# Designing an antibody Fv against a metal-transporting ATPase

The target is the lead, cadmium, zinc and mercury transporting ATPase of Gammaproteobacteria.

Target sequence, possibly a single domain: MSQTIDLTLDGLSCGHCVKRVKESLEQRPDVELADVTVTEAHVTGTASADALIETIKQAGYGATLSHPRLNR

Starting heavy and light chains, each numbered sequentially: VH: EVQLVESGGGLVQPGGSLRLSCAASGFTLSTKWMHWVRQAPGKGLEWVAKIYADRGIIYYADSVKGRFTISADTSKNTAYLQMNSLRAEDTAVYYCSRSNYLGGSRLLDYWGQGTLVTVSS VL: DIQMTQSPSSLSASVGDRVTITCRASQDIDNRLAWYQQKPGKAPKLLIYSADTLQSGVPSRFSGSRSGTDFTLTISSLQPEDFATYYCQQGRASPRGTFGQGTKVEIK

Predicted structure:
């Protein structure tokens, strides 16, 4: 079923970078919505974390899984 | 040139079944979201189902879930809507449409001409 | 579910008039709204996406705007070929996009 995956981003410095990442993620058929900032992405859909990280890498940026939400 | 042609509509009794086809040309159907949208006589548009065939991803409106099945045959570049347990409220013109990602959202950029389904005793 | 409420349900106007149609979303949808035109007996046609961006081939007399959850389609100078029903659709809440109930525009 649909889930939200939280990613920490690396290499973004501006809104243009945020837009590139958001659009690259949302063009995936298994992504419903991507909320992207310069430091984070919160991606809702059925895509695996590995697939999302690879998509961000192909867009020219870095991504890793974020810590569990409870540590905030 | 992108074209979508629906077929298979007709008159059917309540509880009956009907299979609609959407033949696509000018693009590869399996790499796009394909939708069915219906319009009851004199009413507005109601989304029914969508499929992304390359990944086998399918969604249904609650009103048809369990009764309708969307599918695709990539070798024929055609999408299908199998409609079972038909009810009078399913009476509508059924359109197939292709969505595209434009300006940060998915929206329906090409539509077929529609095929009429009438469910009547 | 996100509900889209259009107003008015119908209107009559003369050639050359400025026509305004409004669509309200029940929740924030950002700018993820499309406008479609449907002529009698025909399939809908995409006019505007992202609230204010014209689809290729659409006349410049059509425009869209957004204020919060209120969206507006404007026809600056109504032409005879603009007789149609207009629908909005939200593109925020996947997997399904919700349509407004439509606005019928009649030419006097």
């Amino acid at each position: 079923m649909s889930q939200t995956i939280d990613l920490t981003l690396d290499g973004l410095s501006c809104g243009h970078c945020v837009k590139r990442v958001k659009e690259s993620l949302e063009q995936r058929p298994d992504v419903e919505l991507a909320d992207v900032t310069v430091t984070e992405a919160h991606v809702t859909g059925t895509a695996s974390a590995d697939a999302l990280i690879e998509t961000i890498k192909q867009a020219g940026y870095g991504a890793t899984l974020s810590h569990p939400r409870l540590n905030r | 040139e992108v074209q979508l042609v629906e077929s298979g509509g007709g008159l059917v009794q309540p509880g009956g079944s009907l299979r609609l086809s959407c033949a696509a040309s000018g693009f590869t159907l399996s790499t796009k979201w394909m939708h069915w949208v219906r319009q009851a006589p004199g009413k507005g548009l109601e989304w029914v189902a969508k499929i992304y065939a390359d990944r086998g991803i399918i969604y249904y409106a609650d009103s048809v879930k369990g009764r309708f099945t969307i599918s695709a045959d990539t070798s024929k570049n055609t999408a299908y809507l199998q409609m079972n347990s038909l009810r009078a409220e399913d009476t509508a013109v059924y359109y197939c449409s292709r969505s595209n990602y434009l300006g940060g959202s998915r929206l329906l950029d090409y539509w077929g001409q529609g095929t009429l389904v009438t469910v009547s005793s | 579910d996100i509900q889209m409420t259009q107003s008015p349900s119908s209107l009559s106007a003369s050639v050359g008039d400025r026509v305004t149609i409004t669509c309200r979303a029940s929740q924030d949808i950002d700018n993820r709204l499309a406008w479609y035109q449907q002529k009698p007996g025909k399939a809908p046609k995409l006019l505007i996406y992202s609230a204010d961006t014209l689809q290729s081939g659409v006349p410049s007399r059509f425009s869209g705007s957004r204020s919060g959850t209120d969206f507006t389609l404007t026809i600056s100078s109504l032409q005879p070929e603009d007789f149609a029903t207009y629908y909005c659709q939200q593109g925020r809440a996947s997997p399904r996009g919700t349509f407004g109930q439509g606005t019928k525009v009649e030419i006097k």

All structures here, and all gains, losses and ties in binding, are computed rather than measured.

## Heavy-chain contacts with the target's helix and loop

The first trial is heavy Ile57Tyr, in CDR-H2, where the isoleucine rests against the target's loop residues Pro29 and Asp30. Relative to the starting sequence, our first working design, the substitution makes the antibody a poorer predicted binder. The variant has no reliable modelled placement, so its contacts are unknown. A compact aliphatic side chain may fit here better than a long ring.

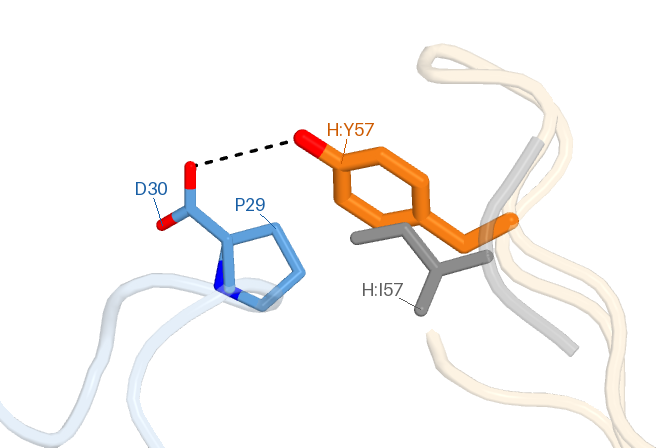
Heavy Ile57Tyr beside target Pro29 and Asp30, with the old side chain gray, the new one orange and target residues blue. These views use one predicted model apiece and draw its polar contacts as dashes; the text follows the consensus of the predictions, so the two can differ.

Next comes heavy Tyr101Lys, in CDR-H3. The tyrosine lies along the target's helix, against Glu23, Glu26 and Gln27, and hydrogen-bonds to Glu26. Incorporating lysine is expected to reduce affinity, and the complex becomes uncertain. A positive charge looks attractive beside glutamates, but a flexible chain probably cannot replace the ring's broad contact.

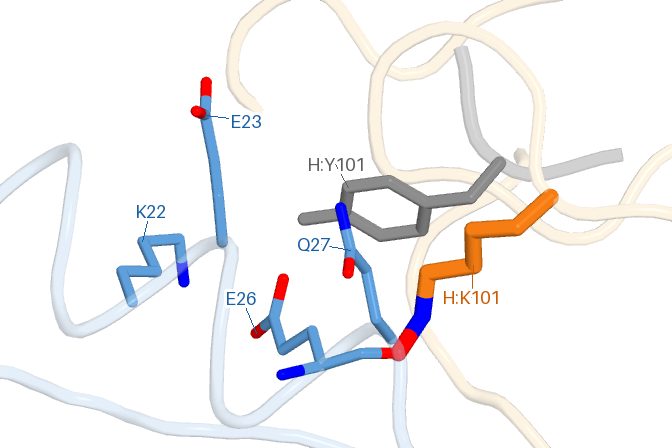
Heavy Tyr101Lys with target Lys22, Glu23, Glu26 and Gln27.

Heavy Arg106Asp changes a CDR-H3 residue that hydrogen-bonds to the backbone of target Glu26, Gln27 and Arg28. If it is made, binding is predicted to be poorer. No dependable structure emerges, but the chemistry suggests a reason. Arginine can donate hydrogen bonds to the carbonyls exposed at the end of a helix, whereas aspartate is short and normally only accepts them.

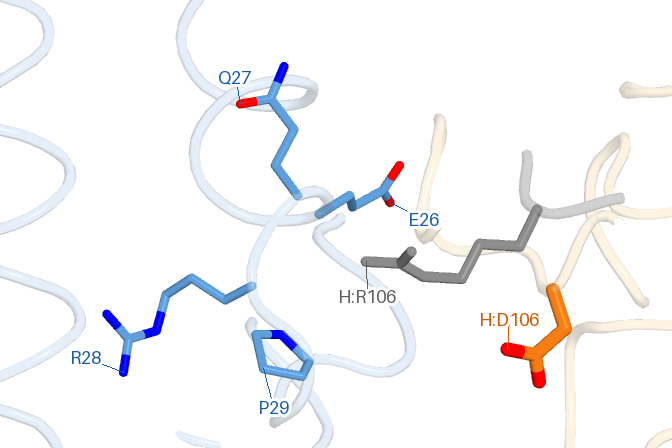
Heavy Arg106Asp with target Glu26, Gln27, Arg28 and Pro29.

The following trial pairs heavy Tyr52Asp with heavy Tyr101Phe. Tyr52, in CDR-H2, sits against target Pro29, while Tyr101 covers the helix and bonds to Glu26. According to the structural model, the pair decreases binding, and neither new residue can be placed with confidence. One substitution removes a ring and the other a hydroxyl, and we cannot tell which matters more.

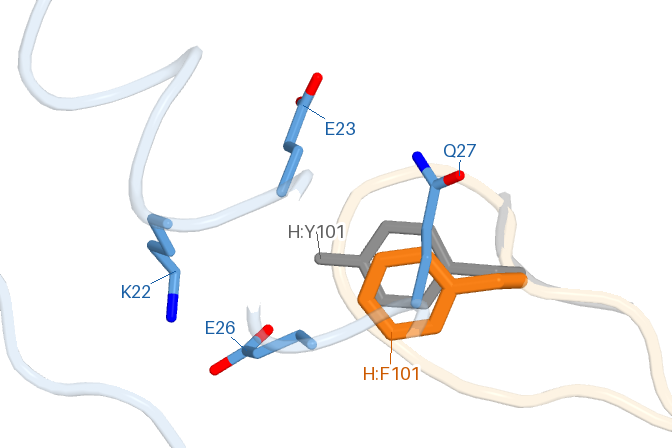
Heavy Tyr101Phe, laid onto the earlier design's pose, with target Lys22, Glu23, Glu26 and Gln27.

Heavy Tyr101Arg and heavy Gly104Tyr together exchange the helix-covering ring for a charge and put a ring where glycine only grazes target Glu26. The combination is predicted to impair binding, and its geometry is unresolved. This agrees with the lysine result at 101, although crowding or lost backbone freedom at 104 could also contribute.

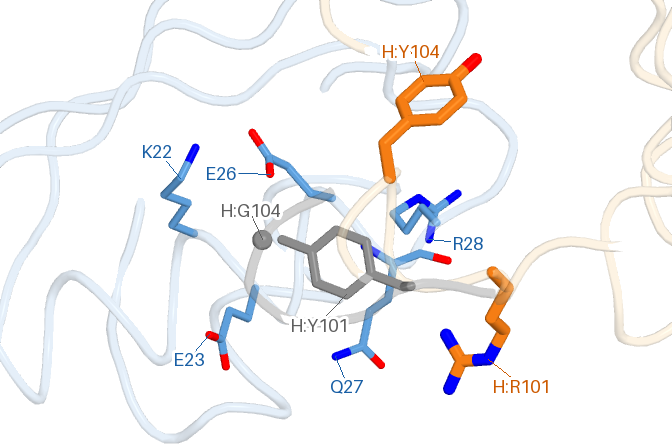
Heavy Tyr101Arg and Gly104Tyr, laid onto the earlier design's pose, with target Lys22, Glu23, Glu26, Gln27 and Arg28.

Heavy Tyr52His tests the contact with target Pro29 on its own. Against the working design, it gives a poorer predicted binder with no trustworthy docking. Proline often stacks well on aromatic faces, and histidine's smaller, more polar ring may be an inadequate partner.

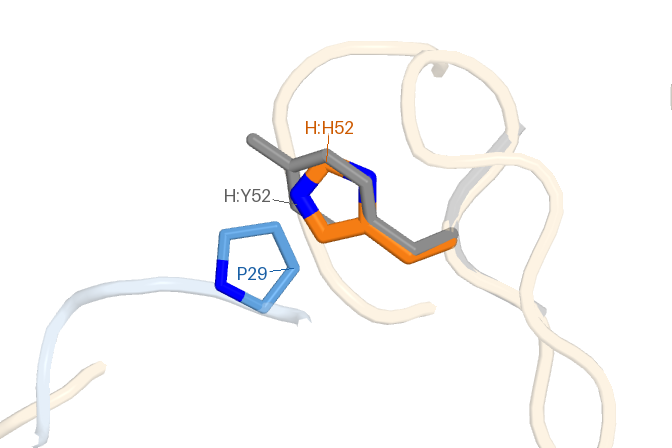
Heavy Tyr52His, laid onto the earlier design's pose, with target Pro29.

Heavy Arg55Asp reverses a charge in CDR-H2. The arginine forms a salt bridge with target Asp30 but also lies near the like-charged Arg28. Incorporating aspartate is predicted to lower affinity, and the model settles on no clear arrangement. The reversal may simply trade repulsion from Arg28 for repulsion from Asp30, while offering the loop little surface.

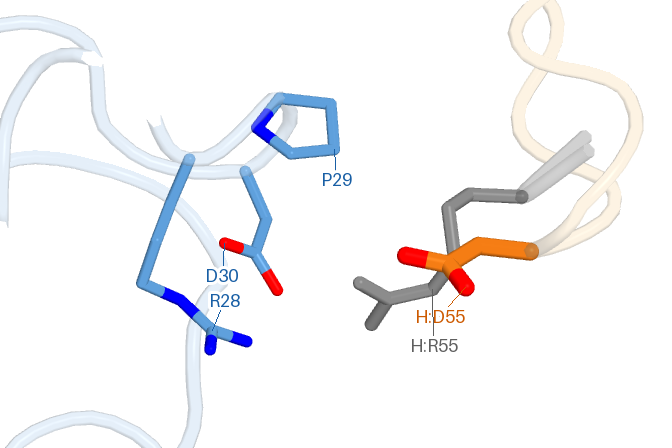
Heavy Arg55Asp with target Arg28, Pro29 and Asp30.

Heavy Tyr52Pro with heavy Arg55Gly replaces both the ring on target Pro29 and the salt bridge to Asp30. With both made, binding is expected to be weaker. The interface cannot be modelled reliably. Losing these side chains could explain the result, as could reshaping CDR-H2, since proline restricts a backbone and glycine loosens it.

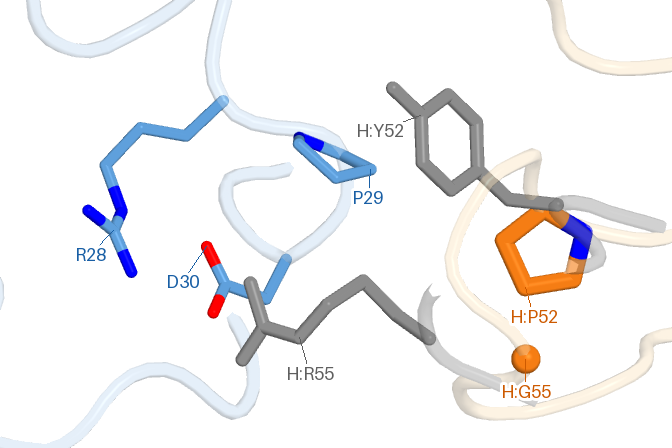
Heavy Tyr52Pro and Arg55Gly, laid onto the earlier design's pose, with target Arg28, Pro29 and Asp30.

## Charged patches and proline contacts, across both chains

Light Arg32Trp alters a CDR-L1 residue that forms a salt bridge with target Glu26 while sitting close to the positive Lys22. In the model, the substitution decreases binding and leaves the docking in doubt. A bulky, rigid indole may be hard to accommodate beside this charged face of the helix.

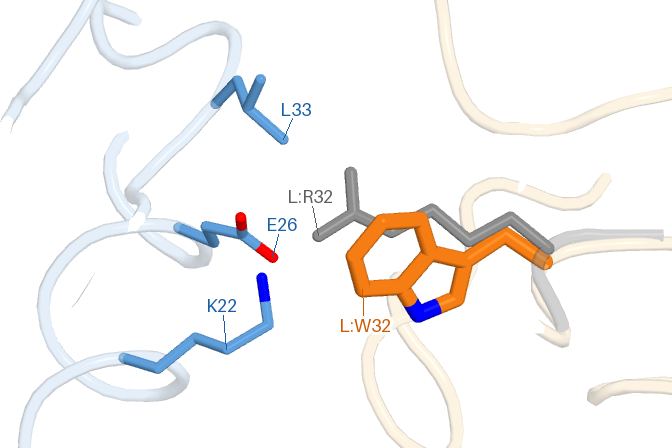
Light Arg32Trp, laid onto the earlier design's pose, with target Lys22, Glu26 and Leu33.

Heavy Arg55Tyr returns to the arginine that pairs with target Asp30 near Arg28. It is predicted to improve binding, and the variant becomes the working design. Tyr55 lies against Pro29 and Asp30, while heavy Arg106 loses its hydrogen bond to the Gln27 backbone. A neutral ring seems to suit this loop of mixed charge, adding contact with the proline and avoiding the repulsion that either arginine or aspartate would meet.

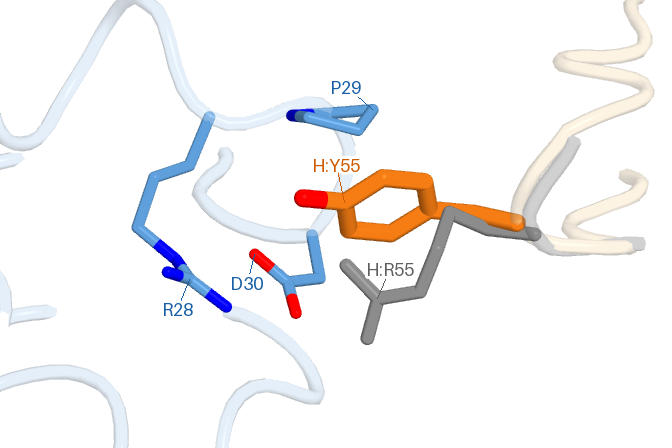
Heavy Arg55Tyr with target Arg28, Pro29 and Asp30.

The next trial combines heavy Tyr52Leu, at the contact with target Pro29, and light Arg96Lys, at a CDR-L3 position with no persistent target contact. Relative to the working design, the pair makes a far poorer predicted binder, with no credible placement. Earlier results at 52 cast suspicion on the leucine, which is hydrophobic but lacks a flat face. An indirect effect of Lys96 remains possible.

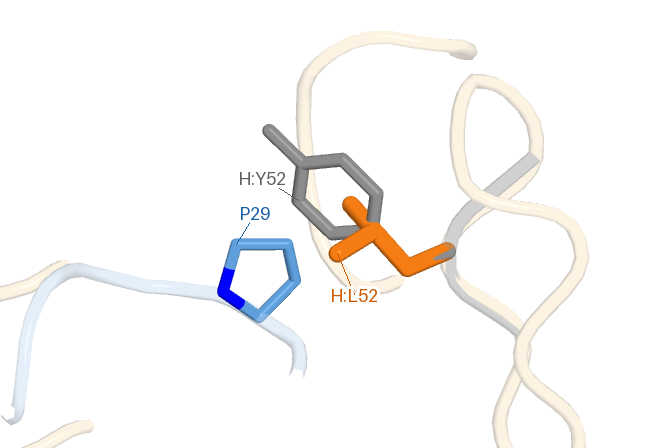
Heavy Tyr52Leu, laid onto the earlier design's pose, with target Pro29.

## Around the target's strand and the neighboring helix

Light Ser94Thr adds a methyl group to a CDR-L3 residue that only brushes target Glu32. Incorporating it is expected to leave affinity about the same, so the working design keeps serine. Thr94 does rest against Glu32 and hydrogen-bond to its backbone. These contacts bring no clear benefit, a reminder that an extra hydrogen bond may merely replace one made with water.

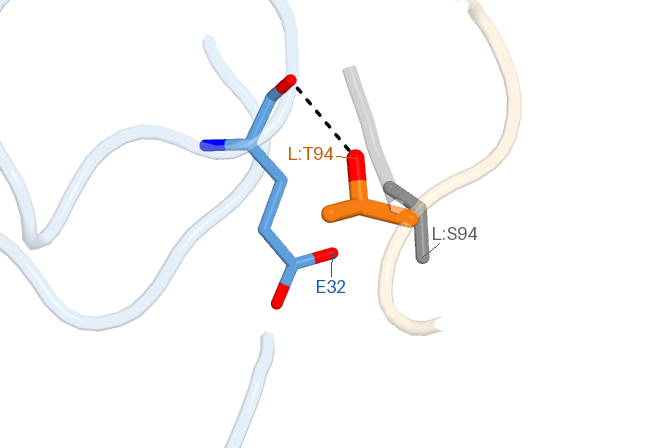
Light Ser94Thr with target Glu32.

Heavy Tyr59Arg and heavy Ser99Gly come together. Tyr59 hydrogen-bonds to target Glu32, whereas Ser99, in CDR-H3, makes no lasting contact with the target. If both are made, binding is predicted to be better, and both enter the working design. Arg59 makes only glancing contact with Glu32 and Thr46, and Gly99 has no steady contact, so the contacts do not explain the gain.

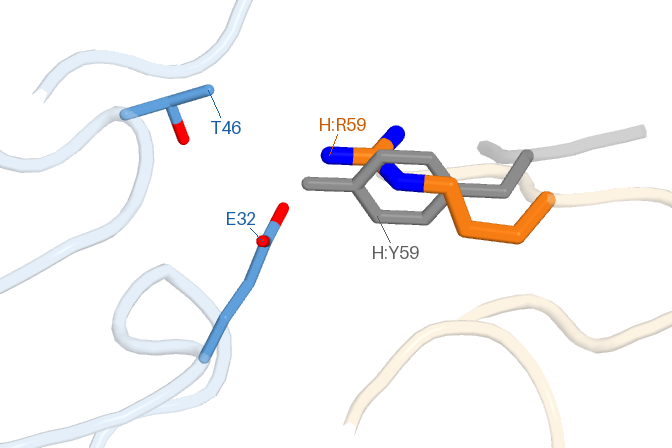
Heavy Tyr59Arg with target Glu32 and Thr46.

Heavy Arg59Tyr reverses just one of those substitutions, removing the arginine that skims target Glu32 and Thr46. According to the model, it leaves binding essentially unaffected, and the working design retains Arg59. Tyrosine restores the hydrogen bond to Glu32, and light Arg92 gains a salt bridge with target Asp35. Since either residue serves at 59, the previous gain probably comes from Gly99, perhaps through the shape or flexibility of CDR-H3.

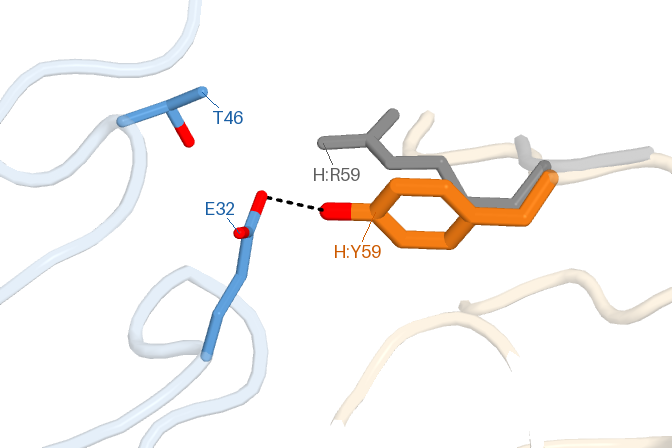
Heavy Arg59Tyr with target Glu32 and Thr46.

Light Arg32Ser shortens the side chain that pairs with target Glu26 near Lys22. It is expected to strengthen binding and is carried forward. Ser32 has no steady target contact, but light Arg92 now forms salt bridges with Glu26 and Asp35, though it also comes close to Lys22. A small residue at 32 may give Arg92 room to reach both acids, which the bulky tryptophan presumably would not.

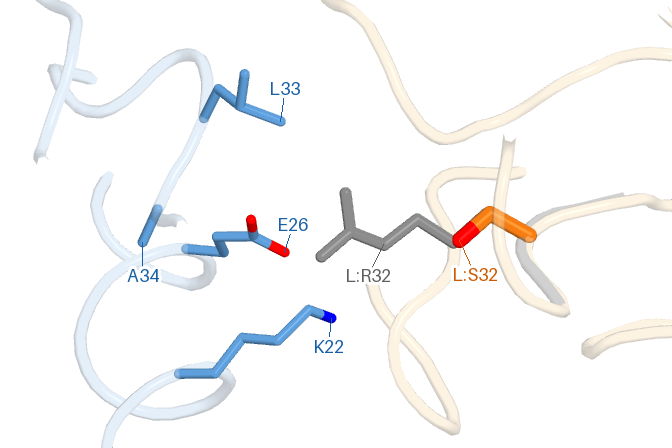
Light Arg32Ser with target Lys22, Glu26, Leu33 and Ala34.

## The whole interface

The best design carries heavy Arg55Tyr, Tyr59Arg and Ser99Gly, together with light Arg32Ser. It is predicted to bind far better than the starting antibody, though its modelled interface is only moderately certain.

Final sequences: VH: EVQLVESGGGLVQPGGSLRLSCAASGFTLSTKWMHWVRQAPGKGLEWVAKIYADYGIIRYADSVKGRFTISADTSKNTAYLQMNSLRAEDTAVYYCSRGNYLGGSRLLDYWGQGTLVTVSS VL: DIQMTQSPSSLSASVGDRVTITCRASQDIDNSLAWYQQKPGKAPKLLIYSADTLQSGVPSRFSGSRSGTDFTLTISSLQPEDFATYYCQQGRASPRGTFGQGTKVEIK

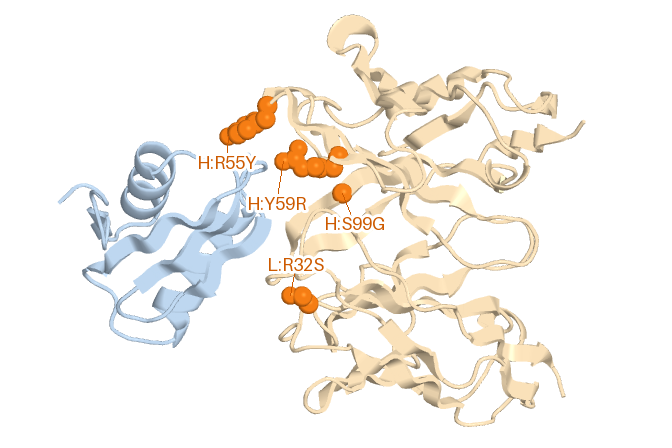
The final complex, with the target pale blue, the binder pale orange and side chains that differ from the start as orange spheres.

On the target's loop, the predictions favor uncharged, largely aromatic cover for Pro29 and Asp30. Heavy Trp33, Tyr52, Tyr55 and Ile57 supply it, although Trp33 is never varied. Keep tyrosine at 52, where every variant tried fares worse, and prefer isoleucine to tyrosine at 57. At 55, a neutral ring is favored over either charge.

Along the helix, the predictions favor heavy Tyr101 against Glu23, Glu26 and Gln27, with the backbone of heavy Gly104 hydrogen-bonding to Glu23. Avoid trading that tyrosine for a positive side chain simply because glutamates are nearby. Heavy 106 appears to need a long hydrogen-bond donor rather than an acid: in the final model, its arginine reaches the backbone of target Glu26, Val31 and Glu32.

Between helix and strand, light Arg92 pairs with target Glu26 and Asp35, lies against Leu33 and hydrogen-bonds to the Ala34 backbone. The predictions favor a small neighbor at light 32 over arginine or tryptophan, and probably glycine at heavy 99. Around target Glu32 they are more permissive, accepting tyrosine or arginine at heavy 59 and serine or threonine at light 94.